Side-chain replacements in a nanobody modelled against a bacterial cupin

An isoleucine in a loop of the target, a bacterial cupin domain-containing protein, lay where the starting nanobody's CDR1, CDR3 and framework converged. Beside this largely apolar patch, CDR2 faced a surface bearing both acidic and basic side chains. All structures and effects on binding described here were computed rather than measured, and however plausible, they remain predictions.

Target sequence: MQYLNQAKSMIRKRPVPGLEGTMIHGESMTVASWTFVAGTALPEHSHPHEQIALVVEGELELTIGGDLHVLRSGDAAVIPGGTPHSARAVTICRVMDTFHPVREDFR

Starting nanobody: QVQLQESGGGLVQAGGSLRLSCAASGRNFEIAIMGWFRQAPGKEREFVAAVWTEDGEAYNADSVKGRFTISRDNAKNTVSLQMNSLKPEDTAVYYCAALVESTLTGRWRLYWGQGTQVTVSS

Modelled complex:
Amino acid sequence: MQYLNQAKSMIRKRPVPGLEGTMIHGESMTVASWTFVAGTALPEHSHPHEQIALVVEGELELTIGGDLHVLRSGDAAVIPGGTPHSARAVTICRVMDTFHPVREDFR
Amino acid sequence: QVQLQESGGGLVQAGGSLRLSCAASGRNFEIAIMGWFRQAPGKEREFVAAVWTEDGEAYNADSVKGRFTISRDNAKNTVSLQMNSLKPEDTAVYYCAALVESTLTGRWRLYWGQGTQVTVSS
């Protein structure tokens, strides 16, 4: 049994300017906790991992397979593995992403 | 709860300057990001500038780069927006925003101020 109680011990990533996240890796899953500055765009990309994006707070535009969705606090989207997607923060945002399998590239 | 109070708006001639301030008050919170948005009549609210409170790294919308400077005072939970070389198209209601974590519950919430009017005359 393992538990983490502060972000100090978690791996941090800034994949683009204005986006910062902390990563938690289990054996088969990764959770990324992101903070977006408004106006930040995450360019279209894909990965084999299935992803669930949950907006904790704020307003996020999420384009999945060419279809635009506006997610607000409590909204979530499932992004199947291999599906192209992009994001843009409309407001300052807090977003939780869950990945399966583990995102080894976020280690 | 957190309250945001803007100040410093007003009427100014094109080419002029204004300084907006926003102070956050309340109990049992930490702020991750503070920033400014604006909304002109009949338009969608748009991002202007924001700063990370931890390290002071600032971000500006392209439309205001080189003209507006955001700065922060973490001891006072205050951000300021220095607006130089103002243009009539900068006319809008300016809103302060803060992304806040409750130290009691750990919940995140985005707070908005009431807005302050900036009018730039030609």

Residues were numbered sequentially along each chain, without an antibody numbering scheme. All replacements were in the binder, and each design derived from the best one so far, termed the parent sequence.

The first design combined Asn28Thr and Met34Val in CDR1, Ala58Thr in CDR2 and Arg109Lys in CDR3. Only Arg109 had reached the target, grazing its Glu57. Predicted binding trailed that of the parent sequence. No reliable complex emerged, and the sparse original contacts did not explain why.

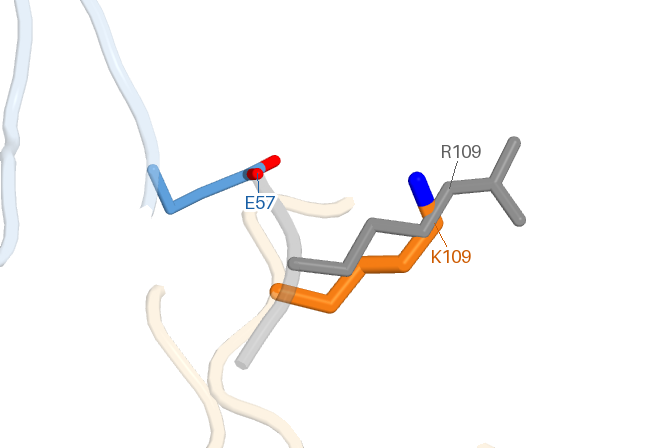
Arg109Lys beside target Glu57, with the old side chain in gray, the new one in orange and the target in blue. Here and below, any dashes link polar atoms that lie close in one sampled model; the discussion ignores those that don't recur across predictions.

Trp52Phe, Thr53Trp, Leu104Val and Arg109Lys came next. Trp52, in CDR2, had rested against target Glu20, Thr35 and Val37, whereas Thr53 and Leu104 had no lasting contact. The prediction was for weaker binding. The binder could not be placed with confidence, and no single replacement could be blamed.

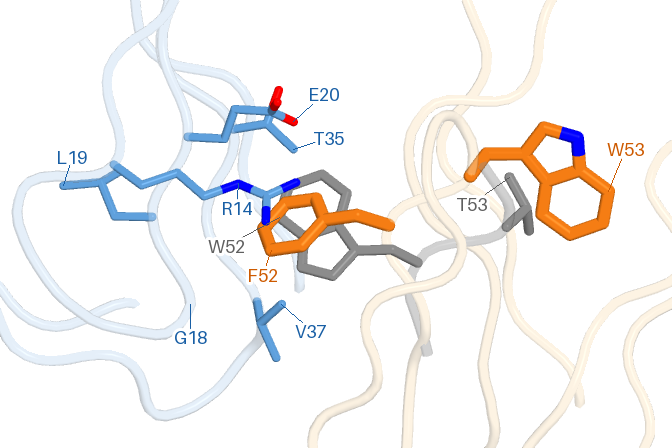
Trp52Phe and Thr53Trp near target Glu20, Thr35 and Val37.

Ile33Thr, Tyr59Asn, Leu99Ile and Leu110Phe spanned all three CDRs. Ile33 and both leucines had surrounded target Ile92, while Tyr59 had covered target Pro17, Gly18 and Val37. Modelling suggested that the set loosened binding. The pose was uncertain, perhaps because several apolar contacts had been reshaped together.

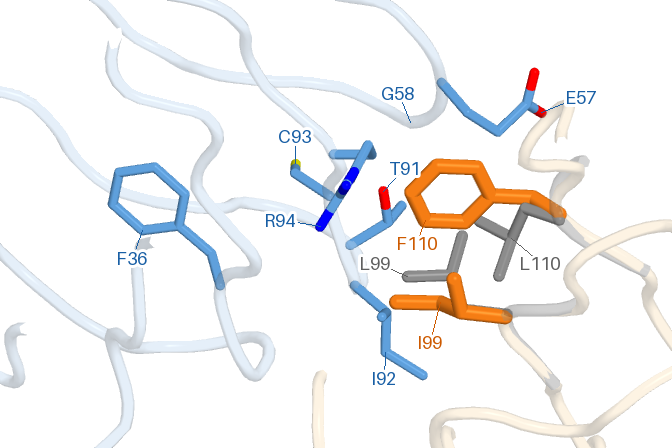
Leu110Phe and Leu99Ile, laid onto the parent's pose, around target Glu57, Ile92 and Arg94.

Among Ala32Val, Ile33Val, Val100Ala and Arg109Ser, the only substantial contact affected was that of Ile33 with target Thr35, Val37 and Ile92. Computed binding resembled that of the parent sequence, which was retained. Val33 still met target Val37 and Ile92, Val32 brushed target Thr35, and Trp52 reached target Gly18. Valine, apolar and β-branched like isoleucine, apparently preserved enough of the fit.

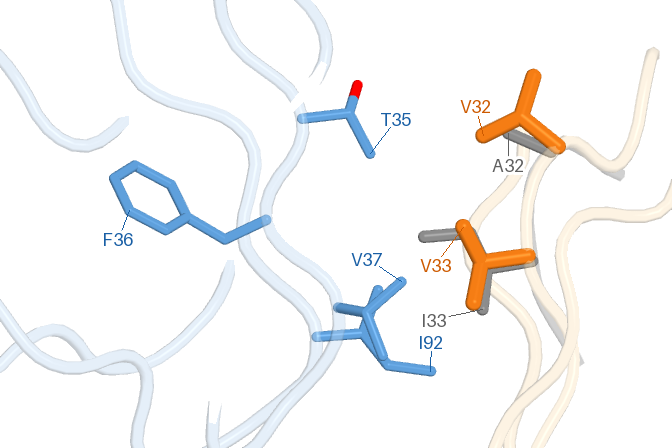
Ile33Val and Ala32Val facing target Thr35, Val37 and Ile92.

Glu54Ile alone replaced a CDR2 carboxylate that had sat near the similarly charged target Glu20. The computed verdict was weaker binding, with no dependable pose. Removing a repulsion would ordinarily help, so the contacts left this result unexplained.

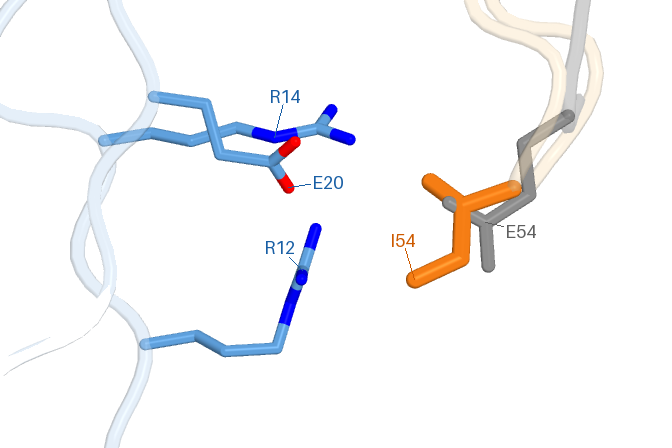
Glu54Ile near target Arg12, Arg14 and Glu20.

Trp52Leu removed the indole that had lain against target Glu20, Thr35 and Val37. The modelled complex suggested essentially unchanged binding, and the parent sequence was kept. Leucine lost target Thr35 but held Glu20 and Val37, implying that a large ring was dispensable here.

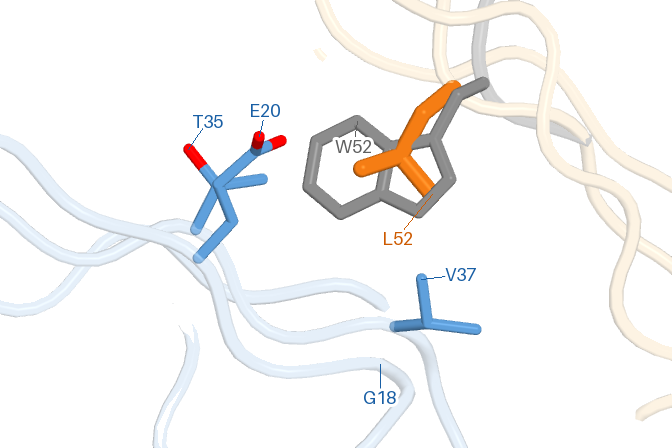
Trp52Leu among target Gly18, Glu20, Thr35 and Val37.

Trp52Tyr replaced the same indole and was paired with Arg109Lys, at the fringe of target Glu57. Predicted binding surpassed that of the parent sequence, and both replacements were carried forward. Tyr52 lay against target Gly18, Glu20 and Val37 and hydrogen-bonded to the backbone of Gly18, Glu20 and Thr35. Elsewhere, Leu99 gained target Arg94, while Asp55 approached the like charge of target Glu20. Since Lys109 remained peripheral, tyrosine's hydrogen bonds were the likelier cause, although its effect was not isolated.

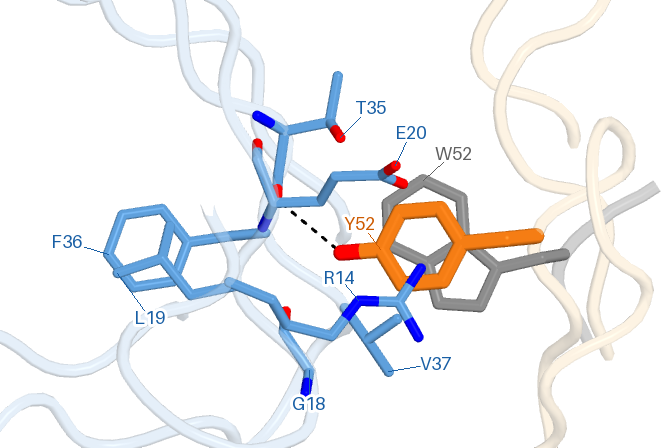
Trp52Tyr with target Gly18, Glu20, Thr35 and Val37.

Ile33Leu exchanged the CDR1 residue nestled among target Thr35, Val37 and Ile92 for its isomer. The prediction was for much weaker binding, and no convincing complex formed. Because hydrophobicity hardly changed, the position probably depended on shape, with branching close to the backbone preferred.

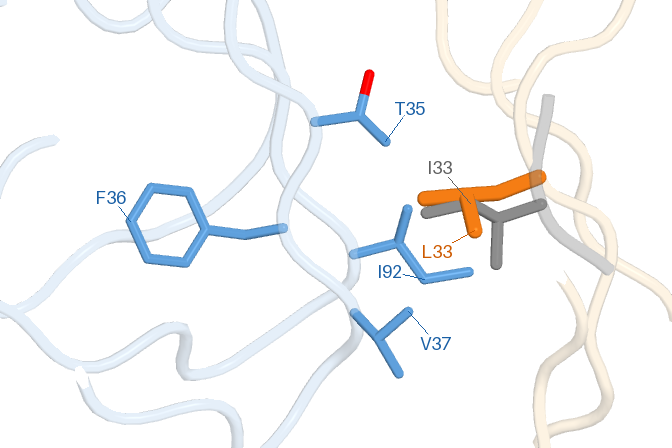
Ile33Leu beside target Thr35, Val37 and Ile92.

Ala32Gly, Trp108Phe, Lys109Thr and Leu110Ala mainly altered CDR3. Trp108 had covered target Val56 and Arg94, and Leu110 target Glu57, Thr91 and Ile92; the other two made only glancing contact. Modelling indicated greatly loosened binding and gave no trustworthy pose. Every side chain had shrunk, so cumulative loss of packing was a plausible cause.

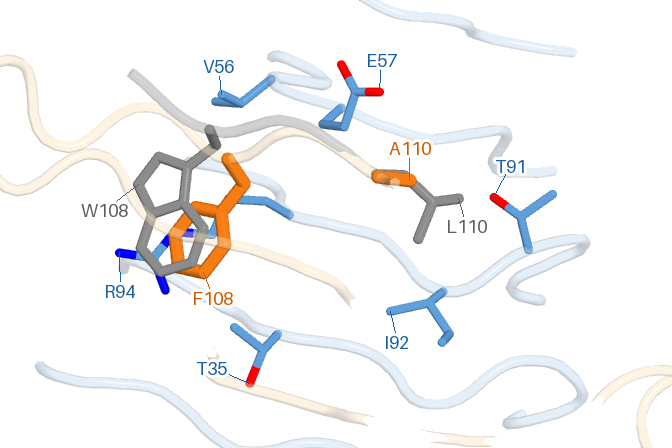
Trp108Phe and Leu110Ala, laid onto the parent's pose, near target Val56, Glu57, Ile92 and Arg94.

The next design carried Ile33Trp, Asp55Gln, Tyr59Gln and Ala97Val. Ile33 and, marginally, Ala97 had touched target Ile92; Asp55 had formed a salt bridge with target Arg14, and Tyr59 a hydrogen bond with the target's Gly18 backbone. Expected binding fell far behind that of the parent sequence. The complex was unresolved, though crowding at position 33 or loss of the ring at 59 could have contributed.

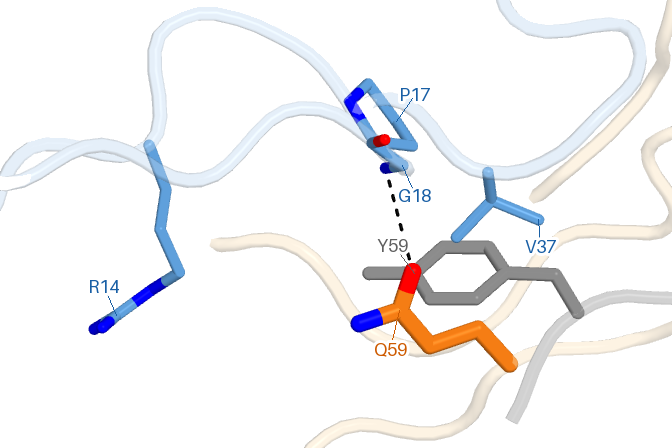
Tyr59Gln near target Pro17, Gly18 and Val37.

Tyr52Leu, Glu54Ile, Glu101Gln and Leu110Asn followed. Tyr52 had hydrogen-bonded to the target backbone, Glu54 by now paired with target Arg12, Glu101 had no stable partner, and Leu110 lay on target Glu57, Thr91 and Ile92. The computed verdict was stronger binding, and this design became the parent sequence.

Asn110 kept the main-chain hydrogen bond that leucine had made to target Glu57 and added a bond to the backbone of target Ile92, an interaction well suited to a short amide. Ile54 leaned on target Arg12, Leu52 made only light contacts, and Gln101 grazed target Gln6. Asp55 no longer neighboured target Glu20, and Leu99 lost target Arg94. The new bond and reduced repulsion may have helped, but neither was isolated. Glu54Ile had fared worse alone, so its value perhaps depended on its neighbours.

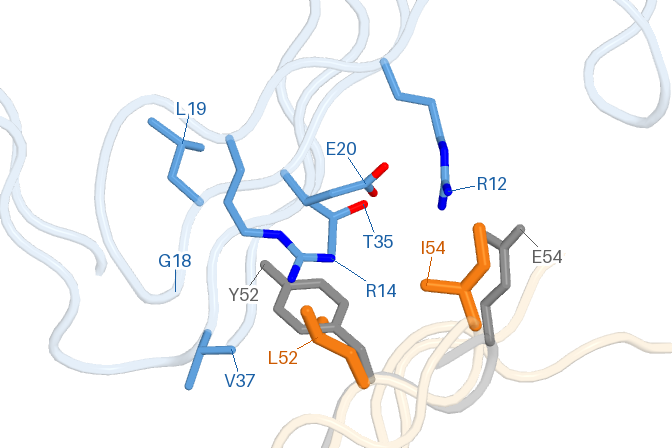
Tyr52Leu and Glu54Ile with target Arg12, Arg14, Glu20 and Val37.

Leu99Phe and Gln101His both fell in CDR3, where Leu99 had pressed on target Glu57 and Ile92 and Gln101 had skimmed target Gln6. Modelling suggested that the pair sharply loosened binding. Without a reliable pose, a poor fit of the rigid phenyl ring could not be distinguished from an effect of histidine.

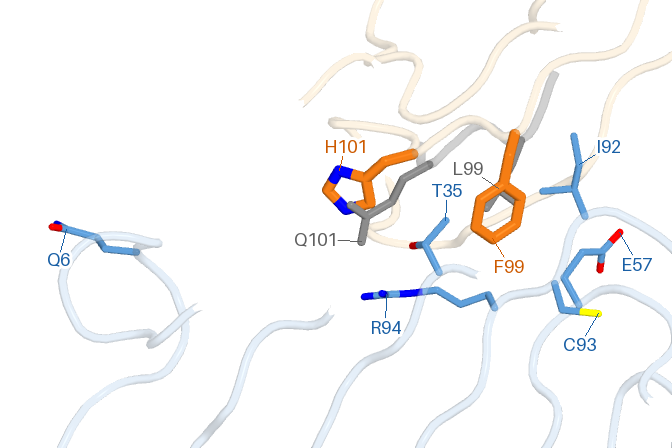
Leu99Phe and Gln101His near target Gln6, Glu57 and Ile92.

Ile33Tyr, Tyr59Gly, Leu99Phe and Asn110Gln changed the tyrosine over target Pro17 and Gly18 along with residues surrounding target Ile92. Predicted binding trailed that of the parent sequence by a wide margin. No secure placement was found, possibly because bulk was added around target Ile92 while a contacting ring was removed elsewhere.

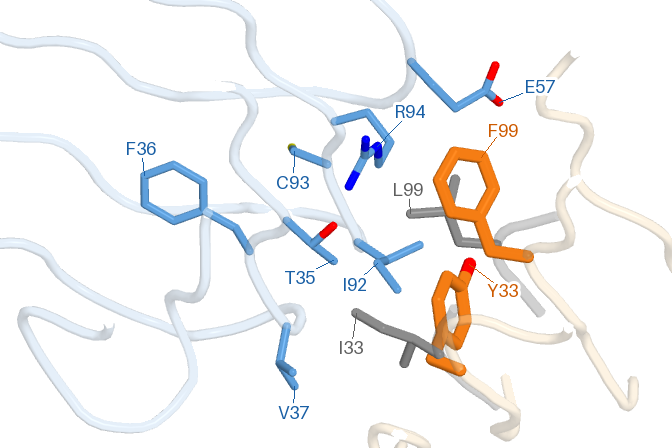
Leu99Phe and Ile33Tyr around target Thr35, Val37, Glu57 and Ile92.

Ile33Phe, Leu52Arg, Leu99Phe and Lys109Val were then combined. Ile33 and Leu99 had flanked target Ile92, Leu52 had lightly met target Arg14, Glu20 and Val37, and Lys109 had grazed target Glu57. The prediction was for weaker binding. Both phenylalanines reached target Ile92, and Arg52 formed a salt bridge with target Glu20 but lay near the positive target Arg14. Despite gains at target Thr91 and Glu57, framework Phe37 and Phe47 lost target Ile92 and Val37, respectively, and Ile54 lost target Arg12. The larger side chains may have shifted the binder's seating.

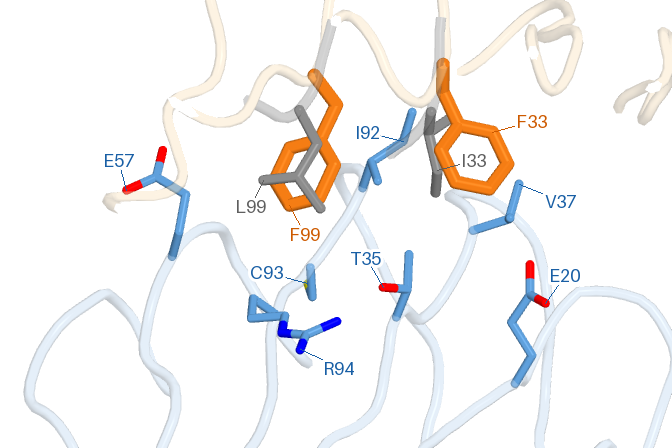
Leu99Phe and Ile33Phe with target Thr35, Val37, Ile92 and Arg94.

Another design joined Ile33Tyr, Ala50Leu, Ile54Leu and Trp108Glu. Ile33 and, faintly, Ala50 had touched target Val37; Ile54 had met target Arg12, and Trp108 target Val56 and Arg94. Modelling pointed to much looser binding and left the pose undetermined. Any attraction between Glu108 and target Arg94 apparently failed to offset the changes in packing.

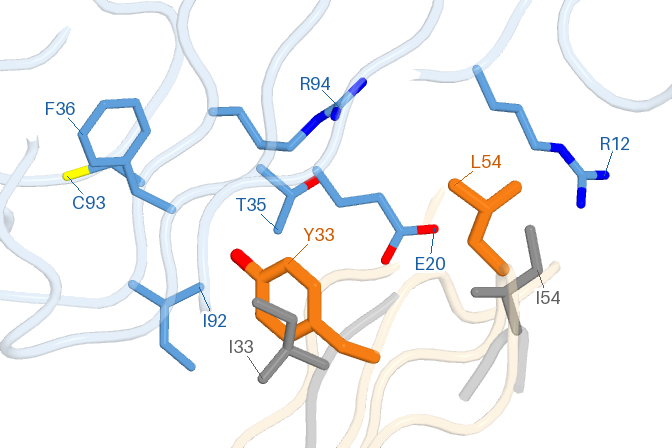
Ile33Tyr and Ile54Leu near target Arg12, Glu20, Thr35 and Ile92.

Tyr59Glu alone replaced the CDR2 residue that had covered target Pro17, Gly18 and Val37 and bonded to the Gly18 backbone. Computed binding fell far short of that of the parent sequence, with no credible complex. A carboxylate is costly to bury and probably could not substitute for a flat ring on this uncharged surface.

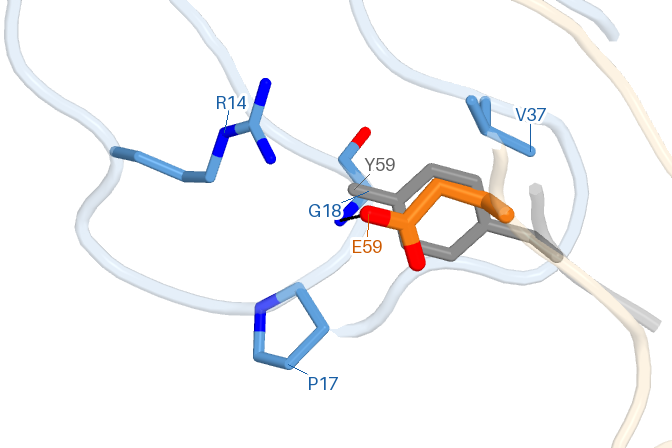
Tyr59Glu facing target Pro17, Gly18 and Val37.

Asp55Phe replaced the CDR2 aspartate that had formed a salt bridge with target Arg14. The prediction was for much stronger binding, and the replacement was kept. Phe55 lay against target Arg12, Lys13, Arg14 and Glu20, and the main chain of binder residues 53 to 55 now hydrogen-bonded to target Glu20. Leu52 also settled against that glutamate, although Tyr59 lost its bond to target Gly18. The ring probably exploited the aliphatic stems of these charged residues, while removal of a negative charge may have let the loop close around the target's carboxylate.

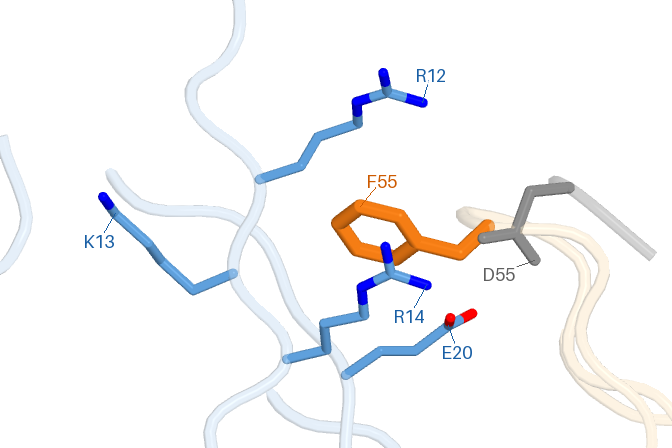
Asp55Phe among target Arg12, Lys13, Arg14 and Glu20, with the previous binder laid onto the new pose.

This design was the best overall, with a confidently modelled interface and predicted binding far above that of the start. It carried Trp52Leu, Glu54Ile, Asp55Phe, Glu101Gln, Arg109Lys and Leu110Asn.

Final sequence: QVQLQESGGGLVQAGGSLRLSCAASGRNFEIAIMGWFRQAPGKEREFVAAVLTIFGEAYNADSVKGRFTISRDNAKNTVSLQMNSLKPEDTAVYYCAALVQSTLTGRWKNYWGQGTQVTVSS

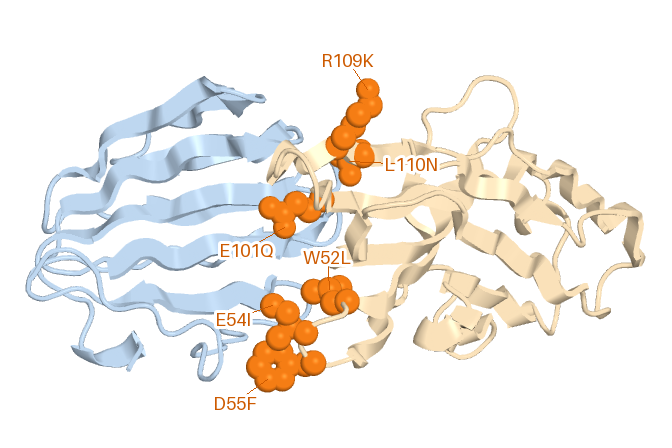
The whole final complex, with the target in pale blue, the binder in pale orange and side chains differing from the start as orange spheres.

The predictions favored a closely fitted apolar core, with binder Ile33, Phe37, Phe47 and Leu99 over target Val37, Ala38 and Ile92. Aromatic residues flanked it, Tyr59 on target Pro17 and Gly18 and Trp108 on target Val56 and Arg94, while Asn110 supplied hydrogen bonds to target Glu57 and Ile92. At the target's charged patch they preferred phenylalanine to aspartate at binder position 55, with the CDR2 backbone engaging target Glu20 and the binder's own Glu57 keeping a salt bridge to target Arg14. Position 52 accepted leucine, tyrosine or tryptophan.

They most clearly disfavored leucine at binder position 33, where isoleucine or valine sufficed, and glutamate at 59. Aromatic residues at 33 or 99 and replacements of Trp108 also accompanied poorer predicted binding, but were tested only in combinations. Isoleucine at 54 was favored only alongside other changes.